The target is protein-L-isoaspartate O-methyltransferase from Kiloniella.

Target sequence: MNTYEQARMNMINCQLRTNKVTHDGVLSAFENVAREEYVPESSKAIAYVDEDLALEHGRYLMEPMVLARMLQTIDPQENNTALVVGAGTGYTASVLAKLVSVVVAIEDTDDLVDSMNDRFTSHGTENAVAVKADLIEGYPKQAPYDLIVFGGAVSEVPETLLEQLAEKGRLIAIVQDANARDKQTLGHATLIEKHGGKCSGRVVFDANTPLLPGFEAKEAFSF

Starting minibinder sequence: SSDEDDLAEIEEIRELLETGQLLDAMKVLKAFAEKNKDSDNPDIIKAKKELSIAIMKKAKEEEQ

Predicted complex (target, then binder):
Amino acid sequence: MNTYEQARMNMINCQLRTNKVTHDGVLSAFENVAREEYVPESSKAIAYVDEDLALEHGRYLMEPMVLARMLQTIDPQENNTALVVGAGTGYTASVLAKLVSVVVAIEDTDDLVDSMNDRFTSHGTENAVAVKADLIEGYPKQAPYDLIVFGGAVSEVPETLLEQLAEKGRLIAIVQDANARDKQTLGHATLIEKHGGKCSGRVVFDANTPLLPGFEAKEAFSF
Amino acid sequence: SSDEDDLAEIEEIRELLETGQLLDAMKVLKAFAEKNKDSDNPDIIKAKKELSIAIMKKAKEEEQ
């Protein structure tokens, strides 16, 4: 077992299992995706620390424990179609691709999209594809989605993404309190489910992760 | 898997792409790739790569 494989097993056993991640499929997916291949060369040595890792374009690779709890919460099924919004380097999409039938990953620059698709090809992830899209608009051409996952925190979940959620679909995001006017970054992992055409949400755990660019709270005042 | 079954699945993926059924094509490609994961047959390896590229090309066309 090489150094990265040992660090990955330590992540599973010492970060995930010890922090309420009990879903065997999710744990197996994390074991089978080489996180170090989704970070810059300069960051490979710290790829498995339980921290958000800075990426290009203001993206972060979400800390493993938060991501694993998010994915466990939505309970992926083998026949699901998933959307990852703000997919960054494609790590979340690659983990999900071990658990579901198909993953659509969206980013808003050609650079990120082309990079993700190169990684999917080189790592044999045939059931994931990256597409350029306006993140707030989702990707309606392939909607609806059984699962929608955001790759960073949001100030609110756009209505367009809720419209793209399938009946009985599940969406997970770290949501900053939309009514708070202070500068705190405390987020709430919020599960949104659609039943009978209606979406309802609930907080399932507290977590912090950097905001996904473009999803900041709108400033209500100017000088 | 047999050569006839492999050829039929490759054609199914191509037909799904031609008719705009991108996600269905990807589902069939996943099953094909898993069935052939240990293959060292150059034709299978080439087909998996070509179909992945075709999927990405189709996705690029949808971005318009």
């Amino acid at each position: 077992m090489n150094t990265y494989e040992q660090a990955r097993m330590n992540m599973i056993n010492c970060q995930l299992r010890t922090n309420k991640v009990t879903h065997d499929g999710v744990l197996s997916a994390f074991e089978n995706v080489a996180r170090e291949e989704y970070v810059p060369e300069s960051s490979k040595a710290i790829a498995y620390v339980d921290e958000d890792l800075a990426l290009e374009h203001g993206r972060y690779l979400m800390e493993p424990m938060v991501l694993a709890r998010m994915l466990q919460t939505i309970d992926p099924q083998e026949n699901n179609t998933a959307l990852v919004v703000g997919a960054g380097t494609g790590y979340t999409a690659s983990v999900l691709a071990k658990l579901v039938s198909v993953v659509v990953a969206i980013e808003d620059t050609d650079d990120l999209v082309d990079s993700m698709n190169d990684r999917f090809t080189s790592h044999g992830t045939e059931n994931a594809v990256a597409v350029k899209a306006d993140l707030i608009e989702g990707y309606p051409k392939q909607a609806p989605y059984d699962l929608i996952v955001f790759g960073g925190a949001v100030s609110e979940v756009p209505e367009t993404l809720l419209e793209q959620l399938a009946e009985k679909g599940r969406l997970i995001a770290i949501v900053q309190d939309a009514n708070a006017r202070d500068k705190q970054t405390l987020g709430h992992a919020t599960l949104i489910e659609k039943h009978g055409g209606k979406c309802s949400g609930r907080v399932v755990f507290d977590a912090n992760t950097p905001l996904l660019p473009g999803f900041e709270a709108k400033e209500a005042f100017s000088f | 898997s047999s050569d006839e079954d492999d050829l039929a699945e490759i054609e199914e993926i191509r037909e799904l792409l031609e008719t705009g059924q991108l996600l269905d094509a990807m589902k069939v490609l996943k099953a094909f790739a898993e069935k052939n994961k240990d293959s060292d047959n150059p034709d299978i390896i080439k087909a998996k790569k070509e179909l992945s590229i075709a999927i990405m090309k189709k996705a690029k066309e949808e971005e318009q």

All structures and mutational effects described here are inferred from computational predictions, not measured.

## Step 1: Leu23Phe, Met56Arg, Ala59Val, Glu63Arg

Carrying these four mutations, the binder is predicted to bind far worse than the starting design. Phe23 adds a contact with target Thr81, Val59 settles against target Val129 and Val131, and Arg56 gains hydrogen bonds around target Asn117 and Thr121. However, Arg63 drops the hydrogen bond to the target's Lys132 backbone, while binder Ile55, Lys60 and Glu62 lose their links to target Val129, Asp110 and Tyr139, respectively. The larger side chains may displace the binder's third helix, although no single mutation can be blamed.

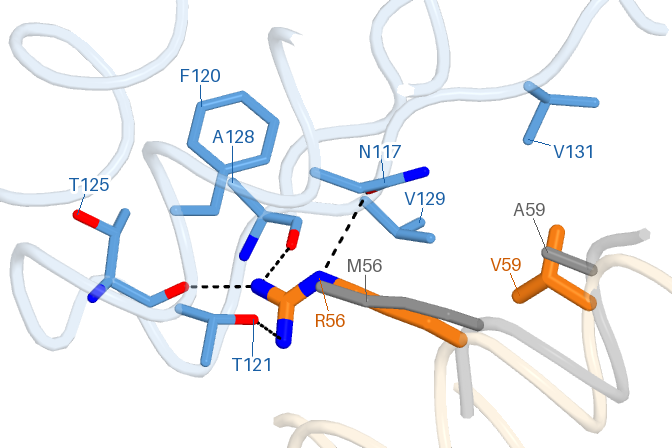
Met56Arg and Ala59Val near target Asn117, Thr121, Val129 and Val131, with old side chains gray, new ones orange and target residues blue. Throughout, dashed lines are the polar contacts of just the one model drawn; only those that persist from model to model count as bonds in the text.

## Step 2: Leu29Phe

Introducing Leu29Phe into the starting binder lowers its predicted affinity. Either side chain rests against target Glu126 from the second helix, but binder Ile55 loses its packing against target Val129, which suggests an indirect cost. The mutation is discarded.

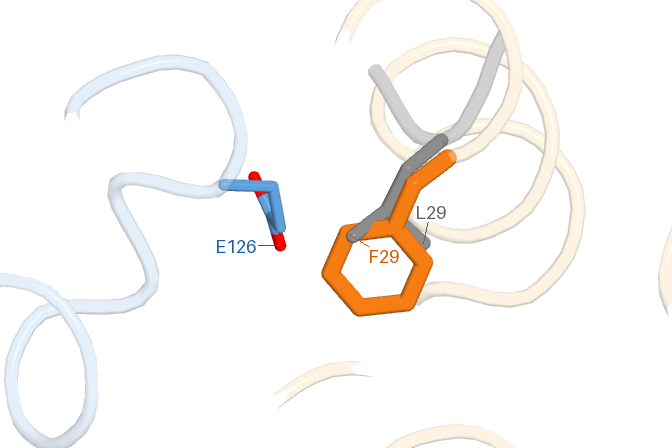
Leu29Phe beside target Glu126.

## Step 3: Leu23Thr, Ser52His, Ile55Met, Glu62Thr

The predicted result for this set is a large setback. His52 gains hydrogen bonds to target Thr121 and the Ala128 backbone, and Thr23 exchanges contact with target Val104 for Thr81. Met55 only grazes target Val129, and the short Thr62 gives up the glutamate's hydrogen bonds to target Tyr139 and Gln142. These losses plausibly outweigh the gains, and the starting design stays.

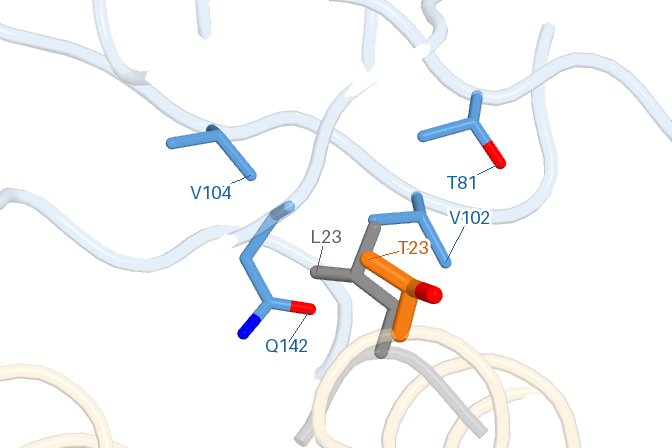
Leu23Thr among target Thr81, Val102, Val104 and Gln142.

## Step 4: Lys27Arg

With Lys27Arg, the binder is expected to bind better than the starting design. The lysine, on the second helix, lies against target Ser101 and Val102. Arginine preserves that packing and adds hydrogen bonds to target Thr81 and Ser101, probably because its broad guanidinium group can bridge the two polar residues. Arg27 is carried forward.

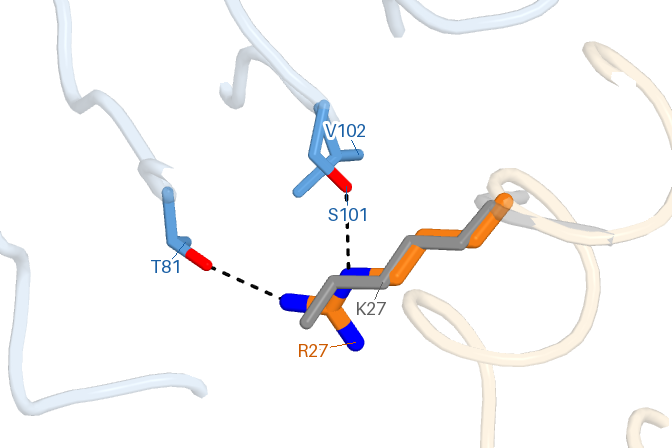
Lys27Arg with target Thr81, Ser101 and Val102.

## Step 5: Met56Gln

Introducing Met56Gln raises predicted affinity above that of the best design so far. Methionine at this third-helix position simply leans on target Asn117. Glutamine keeps the contact and hydrogen-bonds to the target's Asn117 backbone and Thr121, so an amide of similar length appears to suit this polar patch better. Gln56 is retained alongside Arg27.

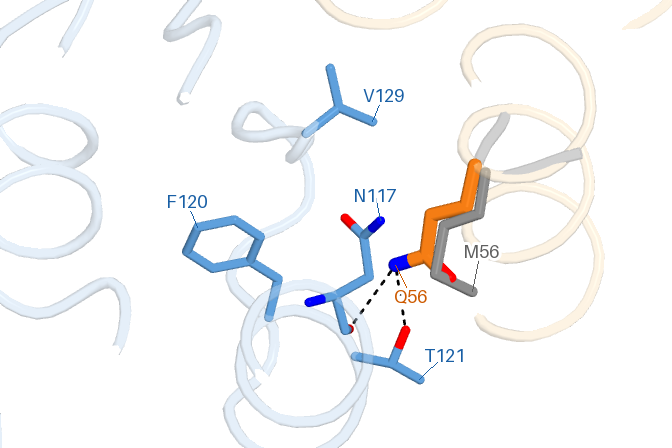
Met56Gln with target Asn117, Phe120, Thr121 and Val129.

## Step 6: Arg27Met, Lys30Gln, Lys48Met, Gln56Arg

Together, these mutations amount to a severe predicted setback. The binder can no longer be placed reliably, so its new contacts are unknown. Lys48 only brushes target Glu126 beforehand, but Arg27 and Gln56 supply the hydrogen bonds just described, and Lys30 bonds to the backbone of target Ala97 and Val100. Disturbing these anchors at once is a likely cause, and the set is rejected.

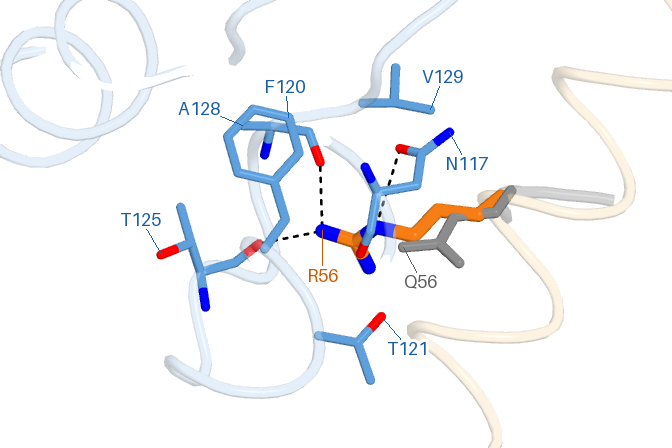
Gln56Arg with target Asn117, Phe120, Thr121 and neighbouring residues.

## Step 7: Leu29Phe

Carrying Leu29Phe, now in the presence of Arg27 and Gln56, the binder is predicted to bind like the best design so far. The ring again meets target Glu126, but this time binder Ile55 keeps its packing and binder Ser52 gains a hydrogen bond to target Thr121. The effect thus seems to depend on the surrounding sequence. The mutation is not adopted in this step.

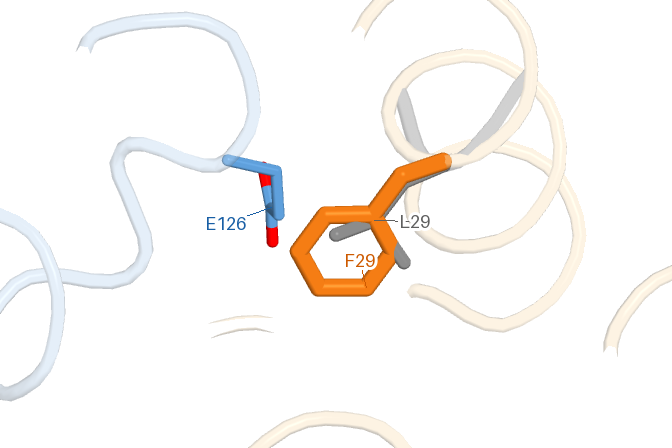
Leu29Phe next to target Glu126.

## Step 8: Met26Trp

Introducing Met26Trp sharply lowers predicted affinity. Methionine reaches from the second helix to nestle among target Val102, Asn127, Ala128 and Val129, whereas tryptophan yields no dependable bound arrangement. The rigid indole is probably too bulky for a site that accommodates a slender, flexible chain. Met26 stays.

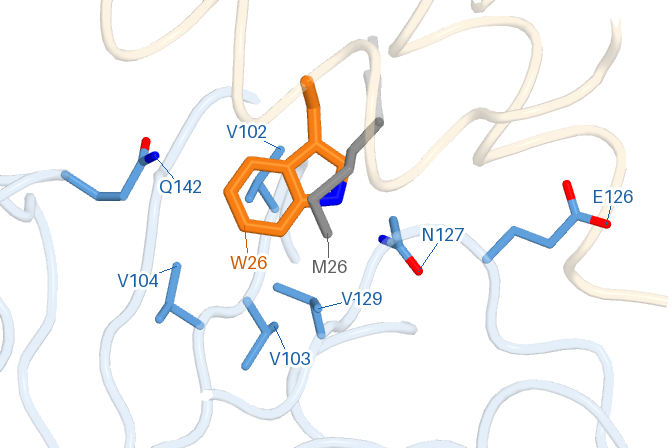
Met26Trp with target Val102, Val104, Asn127 and Val129.

## Step 9: Met26Ile, Lys30Asn, Glu62Asp, Glu63Trp

The computed verdict on this combination is a large setback. Ile26 loses target Ala128, and Asn30 bonds to the target backbone at Ser101 instead of Ala97 and Val100. Asp62 trades hydrogen bonds to target Tyr139 and Gln142 for a salt bridge with Lys141, while Trp63 touches target Lys132 without bonding to its backbone. Binder Leu23 also slips off target Val102. Shorter reach at positions 30 and 62 may contribute, but neither is tested alone. All four mutations are dropped.

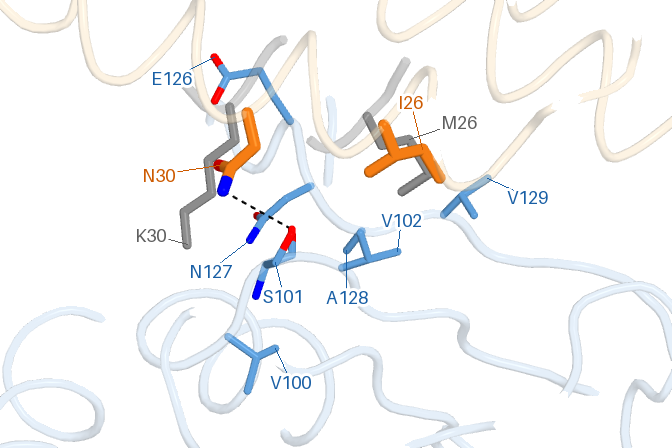
Met26Ile and Lys30Asn facing target Val100 to Val102 and Glu126 to Val129.

## Step 10: Asn41Asp

With Asn41Asp, the binder is expected to bind much like the best design so far. This loop position makes no lasting contact with the target in either form, so the added charge presumably has little to act on. Asn41 is kept.

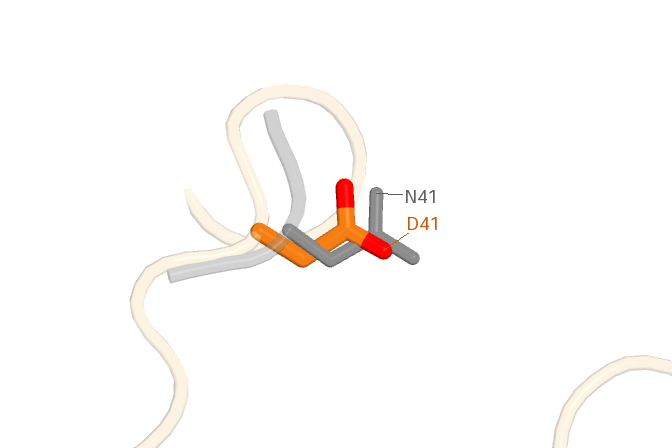
Asn41Asp, with no target residue near enough to be drawn.

## Step 11: Ile55Val

Introducing Ile55Val leaves modelled affinity about the same. Both branched hydrophobic residues pack from the third helix against target Val129, suggesting that isoleucine's extra carbon is dispensable. The design retains Ile55.

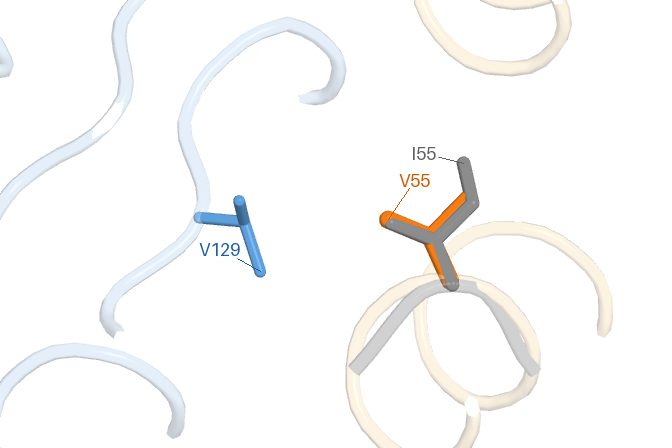
Ile55Val beside target Val129.

## Step 12: Ser52Arg

For Ser52Arg, the prediction is a neutral change. Serine, on the third helix, scarcely reaches target Thr121 and Glu126, whereas arginine packs against Glu126 and hydrogen-bonds to the target backbone there and at Ala128. The added contacts bring no evident benefit, perhaps because ordering and desolvating a long charged chain offsets them. Ser52 stays.

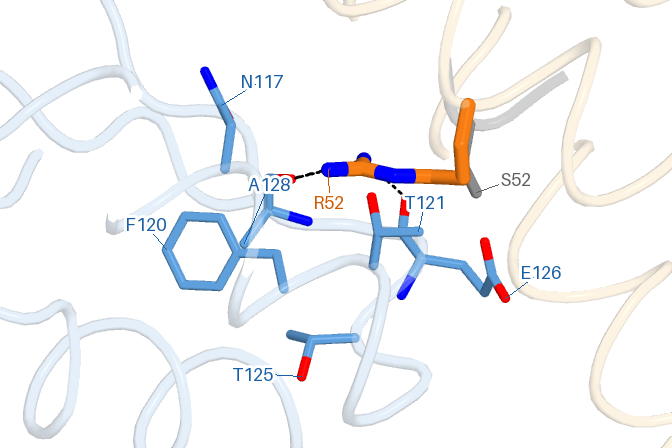
Ser52Arg near target Thr121, Glu126 and Ala128.

## Step 13: Ser2Asp

Carrying Ser2Asp, the binder is predicted to bind about as well as the best design so far. The position lies at the start of the first helix, where neither residue steadily engages the target. The mutation is left out.

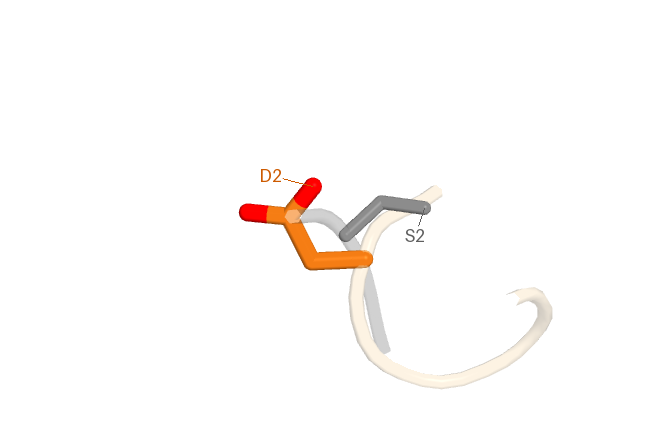
Ser2Asp, with no target residue within drawing distance.

## Step 14: Leu29Ile, Lys30Arg, Ala33Arg, Glu63Asp

Introducing these four mutations greatly lowers predicted affinity. Arg33 forms a salt bridge with target Glu126, but Ile29 largely withdraws from that residue. Arg30 bonds to the target backbone at Val100 and Ser101 rather than Ala97 and Val100, and the shorter Asp63 loses both target Val131 and the hydrogen bond to the Lys132 backbone. The new charge pair apparently cannot compensate, although the individual effects are unresolved. None is carried forward.

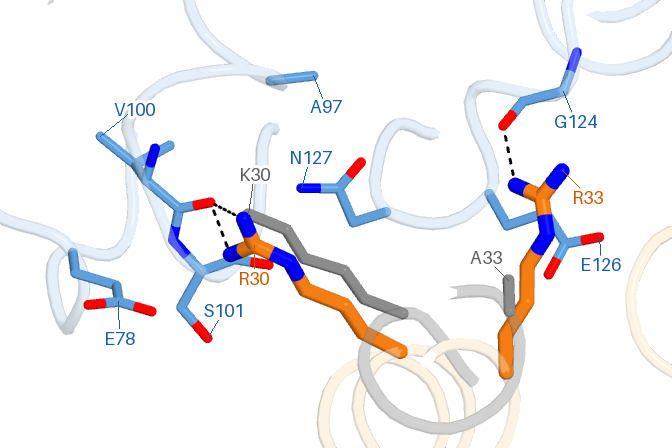
Lys30Arg and Ala33Arg with target Ala97, Val100, Ser101, Gly124 and Glu126.

## Step 15: Leu29Phe, Ala33Gly, Ile53Leu, Glu63Gln

Taken together, these mutations are a predicted improvement on the best design so far. Gln63 loses contact with target Val131 but preserves the hydrogen bond to the Lys132 backbone and removes a negative charge near target Asp110. Phe29 stays against target Glu126, Gly33 nearly loses it, and Leu53 comes just within reach of target Thr121. Elsewhere, binder Ser52 bonds to target Thr121 and binder Ala59 meets target Val129, while binder Lys60 loses a salt bridge to target Asp114. Relief of charge repulsion is a plausible contributor, but the gain belongs to the set, and all four are kept.

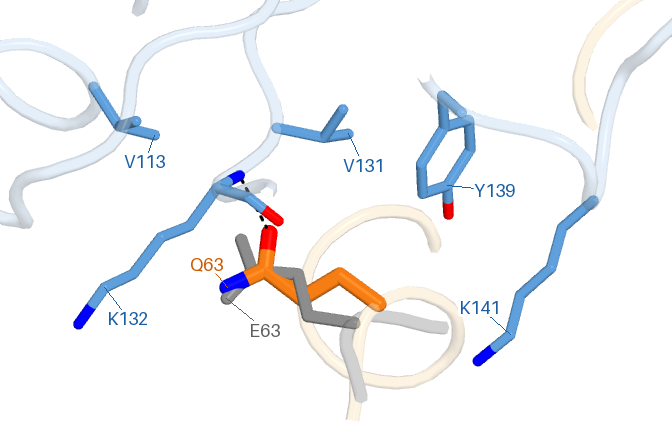
Glu63Gln near target Val113, Val131 and Lys132.

## The resulting design

The best design overall combines Lys27Arg, Leu29Phe, Ala33Gly, Ile53Leu, Met56Gln and Glu63Gln. Its interface is modelled with confidence, and it is predicted to bind far better than the starting design.

Final sequence: SSDEDDLAEIEEIRELLETGQLLDAMRVFKAFGEKNKDSDNPDIIKAKKELSLAIQKKAKEEQQ

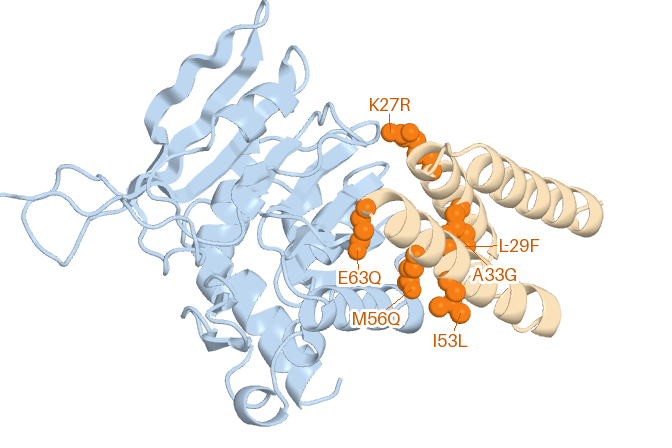
The final complex, with the target pale blue, the binder pale orange and side chains that differ from the start as orange spheres.

The predictions favor a hydrophobic centre bordered by hydrogen bonds, presented by the binder's second and third helices. Binder Leu23 and a flexible Met26 cover target Val102, and either isoleucine or valine at position 55 serves against target Val129. At the border, the clearest preferences are arginine at 27, for target Thr81 and Ser101, and glutamine at 56, for target Asn117 and Thr121. Combined mutations give weaker support to lysine at 30 for the target's Val100 backbone, glutamate at 62 for target Tyr139 and Gln142, and a neutral glutamine at 63 that reaches the target's Lys132 backbone.

The predictions argue against tryptophan at 26 and, less certainly, against arginine at 56 or markedly shorter side chains at 30, 62 and 63. They favor preserving these anchors over adding contacts at their expense.